A site that mixes exposed aromatic rings, open backbone groups and positively charged side chains asks a binder to cover greasy surface while still giving the polar groups partners. That was the problem posed to an antibody Fv by a DUF1905 domain-containing protein from the Terrabacteria group. Every structure and binding outcome described here was predicted by computation, and none was measured.

The target sequence: MTLTFSGRLWYWAGPAPWYFISVPPEQCHDLHAASRLVSYGWGMMPVRARIGDTTWKTSLFPQEDRYIVPIKASIRKAERLQQDDEVTVQLAMRS

The starting Fv: VH: QVQLVQSGAEVKKPGASVKVSCKAFGYTFLWSLIHWVRQAPGQGLEWVGWIIARSGETNYAQKFQGRVTMTRDTSISTAYMELSRLRSDDTAVYYCARDDLLDPDDHIWGQGTMVTVSS VL: DIQMTQSPSSVSASVGDRVTIACRASESISYNLNWYQQRPGKAPQLLIYATDFLMSGVPSRFSGSGSGTDFTLTINSLQPEDFATYYCQQYLNGIYTFGGGTKLEIK

In silico complex, binder last:
Amino acid sequence: MTLTFSGRLWYWAGPAPWYFISVPPEQCHDLHAASRLVSYGWGMMPVRARIGDTTWKTSLFPQEDRYIVPIKASIRKAERLQQDDEVTVQLAMRS
Amino acid sequence: QVQLVQSGAEVKKPGASVKVSCKAFGYTFLWSLIHWVRQAPGQGLEWVGWIIARSGETNYAQKFQGRVTMTRDTSISTAYMELSRLRSDDTAVYYCARDDLLDPDDHIWGQGTMVTVSS
Amino acid sequence: DIQMTQSPSSVSASVGDRVTIACRASESISYNLNWYQQRPGKAPQLLIYATDFLMSGVPSRFSGSGSGTDFTLTINSLQPEDFATYYCQQYLNGIYTFGGGTKLEIK
């Protein structure tokens, strides 16, 4: 299954600061329906992600009834992303 | 260099306790899930438990409930496993391993700590 | 508690062979299964997570498949560096269990 959405790159200031893009609420139902039982003790869901020409593996991090996508520095550098950019993300997960 | 460095080998008598440390270098410790895994000589891998560095939340294998305590000190990026009331069948190499909660492709192991329990 | 059974416990094979290793869970674990490689005298290394997600740097000759209770690690065109012990590991609900291991030896 593949999902495509756009969202704002936002910065969580800490502790252990990081960058994320939130999945829109309407697409979180599709993710809940596709989810498997989670590993790592926090309900995370493994996915393959794409921004522009860059593909990488990551896990969706649960936040309330939504999911957020962590965007590591190598991806931000490769795609020249900055805080508050509107970013199109593709997620691929097992059907 | 991303690396986990464990404390040195220990020799203990039955009934004693051991505390093994696992110091992290070169990454954000707070986003770590630290596993402890042991391997008796010539045997397979056995999961002992994990600790989430940010929250201190733990989960232990049922076999070790009541005998194991996992802790961490975030100021020095170090996780600890303490195993009490040691028996001879606790003799094993004890590994720490790190999962990055933000990147499933980032998974590393410490070098292992030999713990020998002999009467 | 979920038990994991690996088969075979050991296998002898030649470079270039195709090898499959089976792992069975005592109850459904969905896709919550990892595969590890351990070379003699070394710490284990994670090869595959979530049944079929290859770790970066793992050669494409490795693949995982399965769901529920039955899982398979496949190595196509075996290479000299692949002779090691392989472990499956389930992680349903944040509780981890290794299989007994499969030793892959050179024929």

Binder residues carry the label VH or VL and are numbered sequentially along each chain; unlabelled residues belong to the target. At the start, VH CDR1 lay against W12, P15 and A16, while VH CDR3 covered W18, F20, W42 and M44 and formed salt bridges with K57 and K72. VL CDR2 met P46, R48, K57 and R94. Each trial was compared with the baseline, meaning the best design up to that point.

Trial 1 changed D to R at VH position 103, and the variant was predicted to bind less avidly than the baseline. The aspartate had formed a salt bridge with K72, so arginine plausibly replaced attraction with repulsion. The variant could not be placed reliably on the target, which left its contacts unknown.

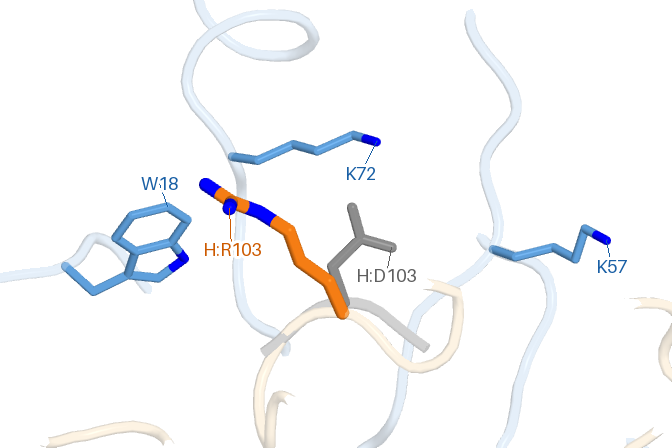
D (gray) to R (orange) at VH position 103, with target residues W18, K57 and K72 in blue. In every panel, a dashed line is a polar contact in that particular model; only those that persist from model to model count as bonds in the text.

In trial 2, N to M at VL position 32, predicted affinity was similar to the baseline's. The asparagine had only grazed L37, V38 and S39, whereas methionine settled against L37 and V38. The added nonpolar contact brought no evident benefit, and asparagine stayed.

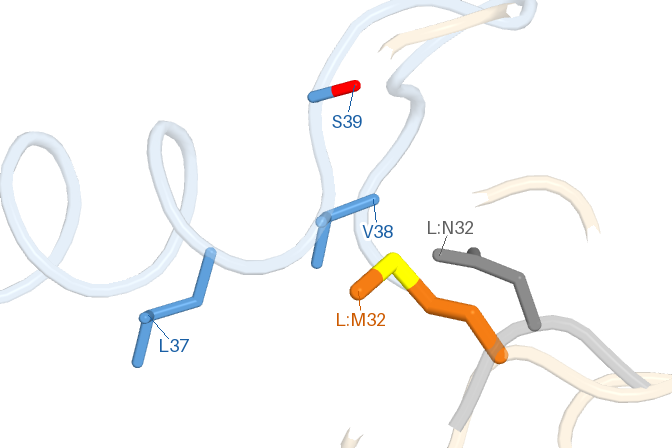
N to M at VL position 32, beside L37, V38 and S39.

Trial 3 assessed L to H at VH position 102, and modelled binding was weaker. This CDR3 leucine had rested against W18, F20 and P70, with its backbone hydrogen-bonded to T58. A polar imidazole probably suited that hydrophobic patch poorly, although no dependable model of the complex emerged to show it.

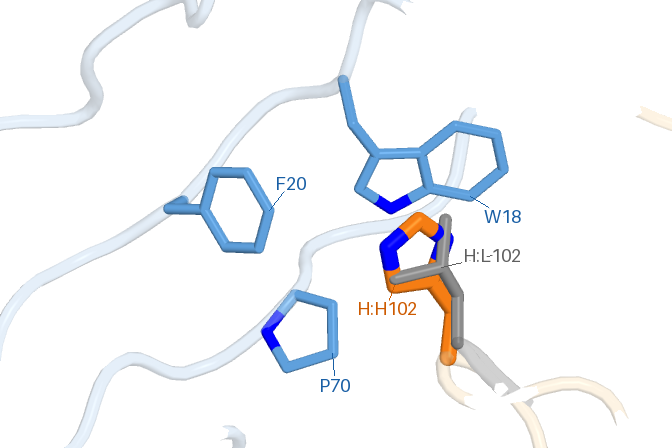
L to H at VH position 102, beside W18, F20 and P70.

Trial 4, F to W at VL position 53, gave a variant expected to bind far more avidly. The indole kept the phenylalanine's contacts with P46, R48 and K57 and also reached V47, while VL Y31 gained a backbone-to-backbone hydrogen bond with L37. The larger ring likely gave better cover to the proline and the long stems of the basic side chains. This variant became the baseline.

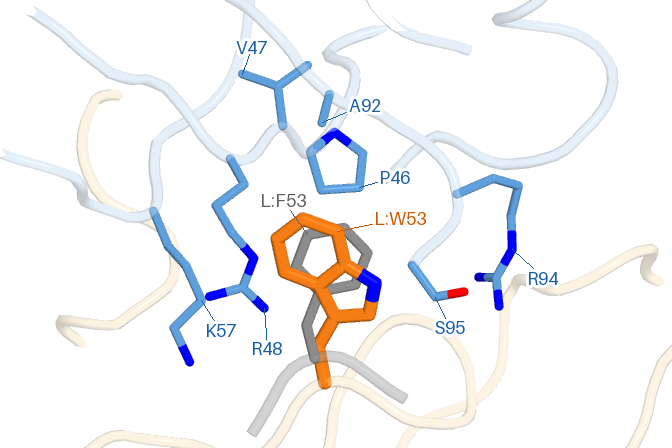
F to W at VL position 53, with nearby residues including P46, V47, R48 and K57.

For trial 5, L to Y at VH position 30, computed affinity was higher. The leucine had lain against P15 and A16, and tyrosine retained both while extending to W12. An aromatic ring seemed well shaped to span the proline and the tryptophan, and the substitution was carried forward.

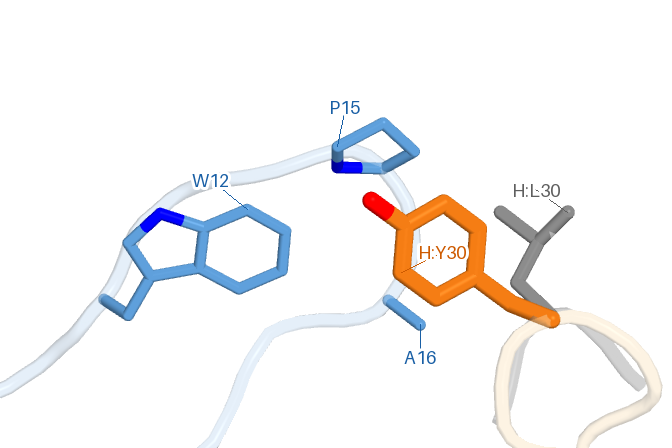
L to Y at VH position 30, beside W12, P15 and A16.

Trial 6 examined L to D at VL position 54, and predicted binding was weaker. The backbone hydrogen bond to K57 survived, but packing was lost between VH D105 and K57, VL Y31 and L37, and VL N32 and V38. The carboxylate made no salt bridge with the nearby lysine and may instead have unsettled the surrounding loops.

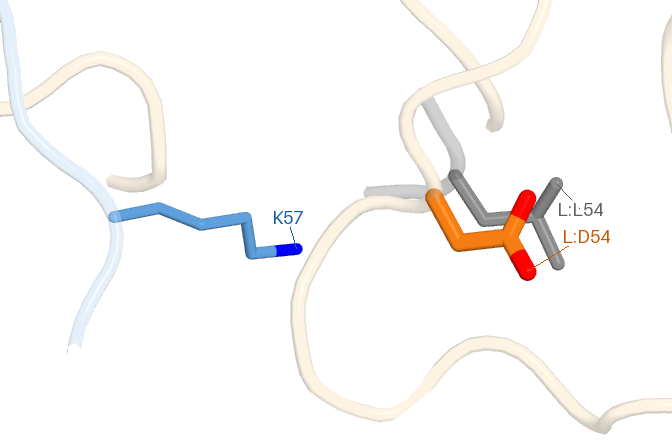
L to D at VL position 54, beside K57.

With L to T at VH position 33, the variant of trial 7 was expected to bind less avidly. The leucine had just brushed G41, and threonine lay against W42. That apparent gain in contact did not explain the result.

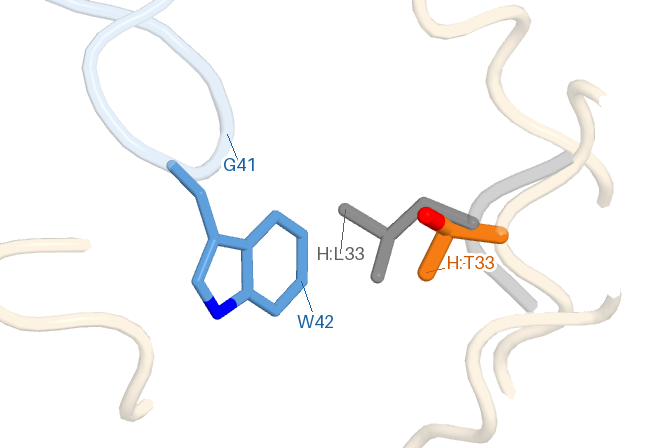
L to T at VH position 33, beside G41 and W42.

In trial 8, L to D at VH position 102, predicted affinity was far lower. In this baseline the leucine touched W18, F61 and P70, and its backbone bonded to T58 and S59. Aspartate kept W18 and the backbone bond to T58, even adding another hydrogen bond there, but gave up F61, P70 and S59. VH L101 picked up F61, while VL Y31 and VL N32 lost their packing with L37 and V38. The likely cost was stripping water from a charge in a hydrophobic patch, which a new hydrogen bond would hardly repay.

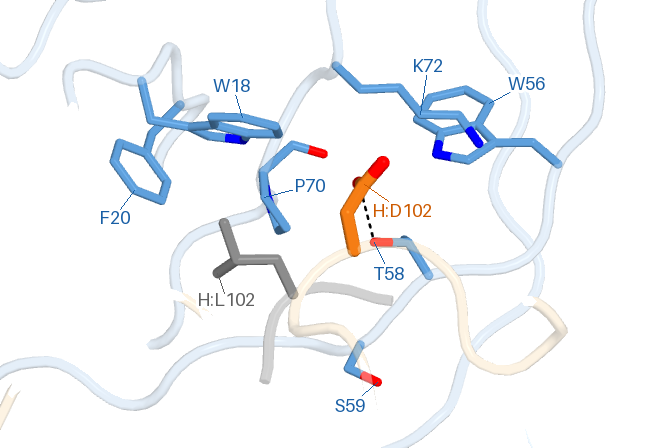
L to D at VH position 102, with nearby residues including W18, F20, T58, S59 and P70.

Trial 9 tested D to E at VL position 52, and computed binding was weaker. Glutamate preserved the salt bridge with R94 and also leaned against that arginine. However, the backbone hydrogen bond from VL A50 to R94 disappeared, as did the packing of VH D105 with K57. The charge was unchanged, so the extra methylene probably disturbed the geometry around R94.

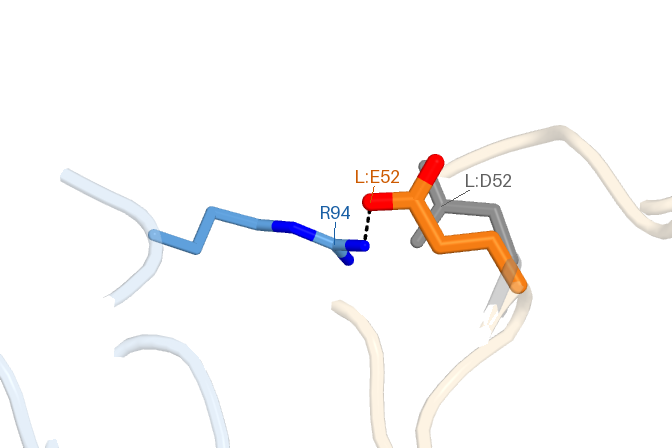
D to E at VL position 52, beside R94.

Trial 10 changed Y to D at VH position 30, and the variant was predicted to bind less avidly. Aspartate touched A16 but no longer W12 or P15, and VH L101 lost a backbone hydrogen bond to S59. Taken with the leucine and tyrosine results, this suggested that the position rewarded broad nonpolar coverage.

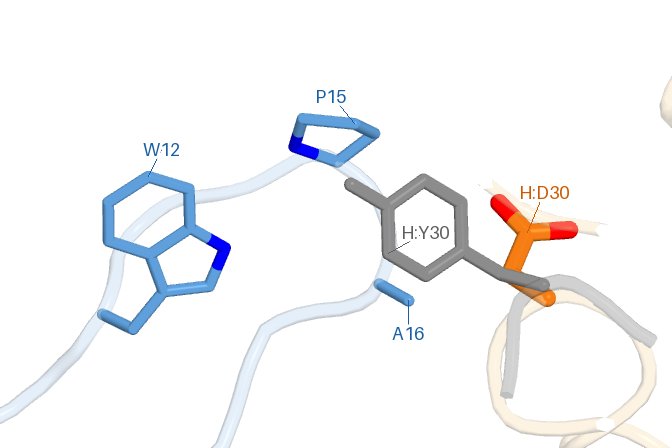
Y to D at VH position 30, beside W12, P15 and A16.

For trial 11, R to M at VH position 54, modelled affinity was higher. This CDR2 arginine had rested on F61, and methionine engaged both F61 and W42. A flexible, uncharged side chain presumably fitted these rings better. Elsewhere, VH L101 switched its backbone hydrogen bond from S59 to Y40, VH L102 gained a backbone-to-backbone bond with S59, and VL Y91 replaced VL Y31 against V38. The substitution joined the baseline.

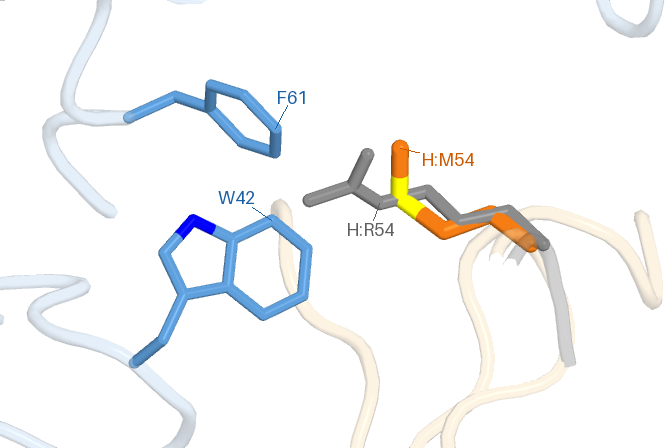
R to M at VH position 54, beside W42 and F61.

Trial 12 assessed A to M at VL position 50, and predicted binding was weaker. Alanine had touched V38 and bonded to R94 through its backbone; methionine traded both for contact with P46. VH P104 gained contact with K57, but the backbone bonds of VH D100 and VH L101 to Y40, and of VH L102 to S59, were lost. The added bulk may have shifted VH CDR3.

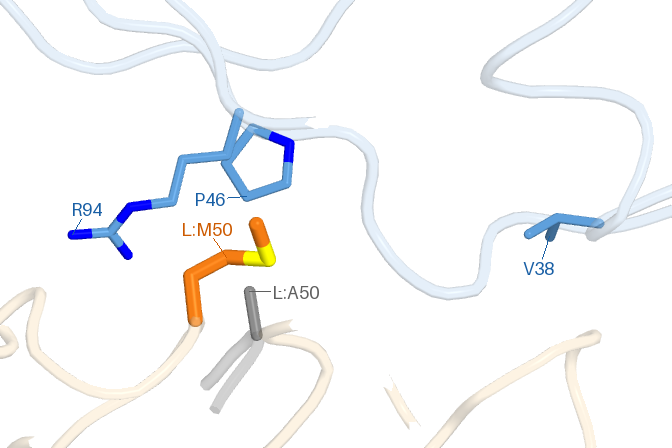
A to M at VL position 50, beside V38, P46 and R94.

Trial 13, S to G at VL position 30, gave a variant expected to bind less avidly. Serine had sat against L37, which glycine scarcely reached, and VL Y91 lost contact with V38. Removing the side chain probably cost some packing and may also have loosened VL CDR1.

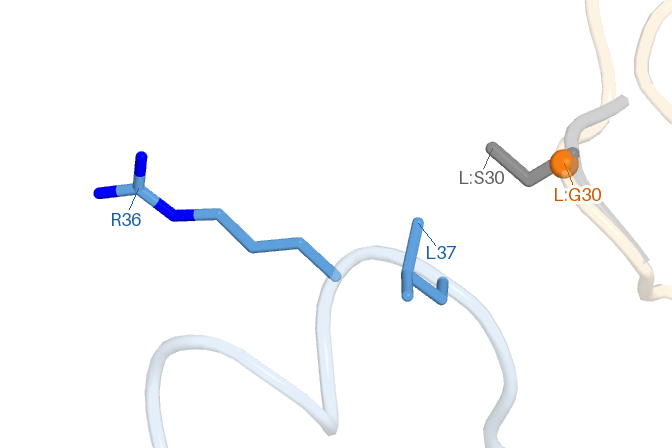
S to G at VL position 30, beside R36 and L37.

In trial 14, Y to G at VL position 49, computed affinity was far lower. This framework tyrosine had made only glancing contact with P46 and K57, and glycine made no lasting contact at all. Although VH L101 gained F61, the same VH CDR3 backbone bonds to Y40 and S59 vanished as in trial 12. The ring therefore seemed to buttress that loop, a role its slight contact with the target would not reveal.

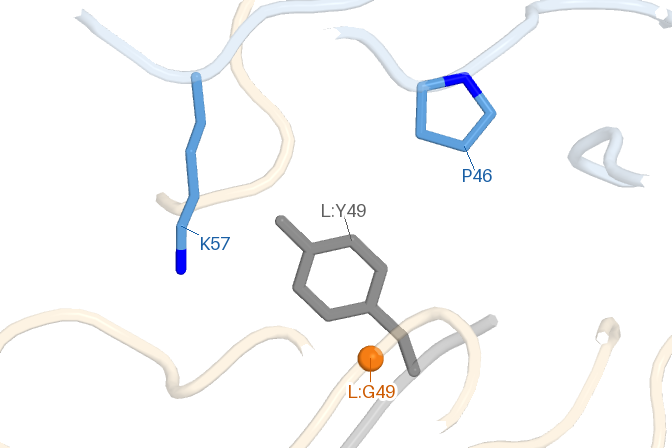
Y to G at VL position 49, beside P46 and K57.

Trial 15 examined N to K at VL position 32, and modelled binding was far weaker. In this baseline the asparagine lay against V38 and hydrogen-bonded to the backbone of S39. Lysine touched both residues without making that bond, while VH L101 lost its bond to Y40 and VL Y91 its contact with V38. Methionine had been tolerated here, albeit in an earlier baseline, so charge was a likelier cause than length alone.

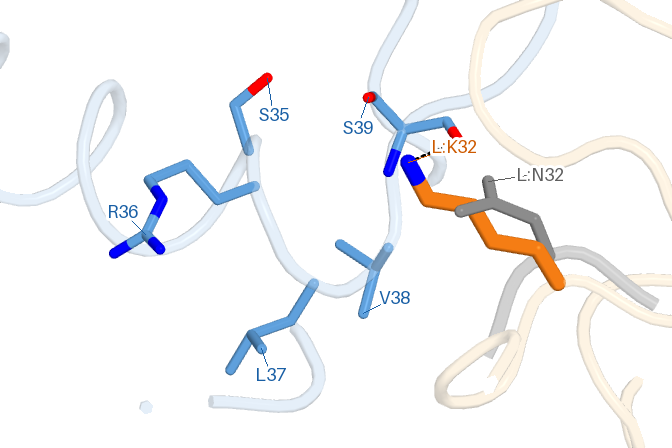
N to K at VL position 32, with nearby residues including L37, V38 and S39.

The best design overall was that of trial 11, which combined F to W at VL position 53, L to Y at VH position 30 and R to M at VH position 54. It was predicted to bind far better than the starting Fv, and its interface was modelled with confidence.

Its sequence: VH: QVQLVQSGAEVKKPGASVKVSCKAFGYTFYWSLIHWVRQAPGQGLEWVGWIIAMSGETNYAQKFQGRVTMTRDTSISTAYMELSRLRSDDTAVYYCARDDLLDPDDHIWGQGTMVTVSS VL: DIQMTQSPSSVSASVGDRVTIACRASESISYNLNWYQQRPGKAPQLLIYATDWLMSGVPSRFSGSGSGTDFTLTINSLQPEDFATYYCQQYLNGIYTFGGGTKLEIK

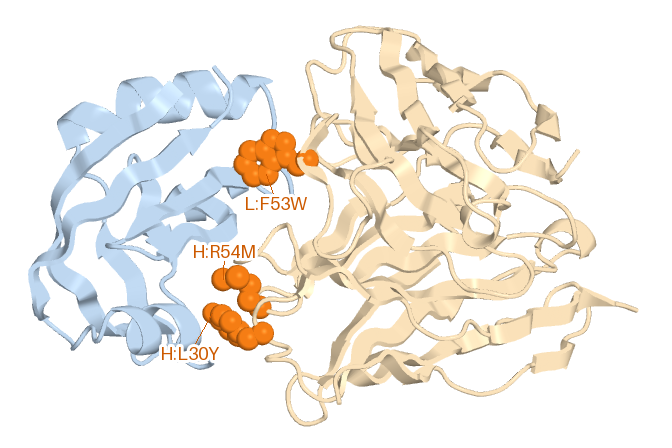
The final complex, with the target in pale blue, the binder in pale orange and the side chains that differ from the start as orange spheres.

Against this target, the predictions favored large aromatic side chains at VL position 53, over P46, V47, R48 and K57, and at VH position 30, where tyrosine joined VH W31 against W12 and A16. They preferred uncharged, nonpolar side chains on the other exposed rings: methionine at VH position 54 for W42 and F61, and leucine at VH position 102 for W18, F61 and P70. Aspartates served where they had basic partners, with VH D103 facing K72, VH D105 facing K57 and VL D52 facing R94.

The predictions also favored keeping VL S30 and VL N32 along the loop from L37 to S39, and a bulky VL Y49 beside a small VL A50, apparently to support the backbone bonds of VH CDR3. They argued against polar or charged residues in the hydrophobic patches, positive charge at VH position 103 or VL position 32, a longer acid at VL position 52, and polar replacements for VH L33 or VL L54.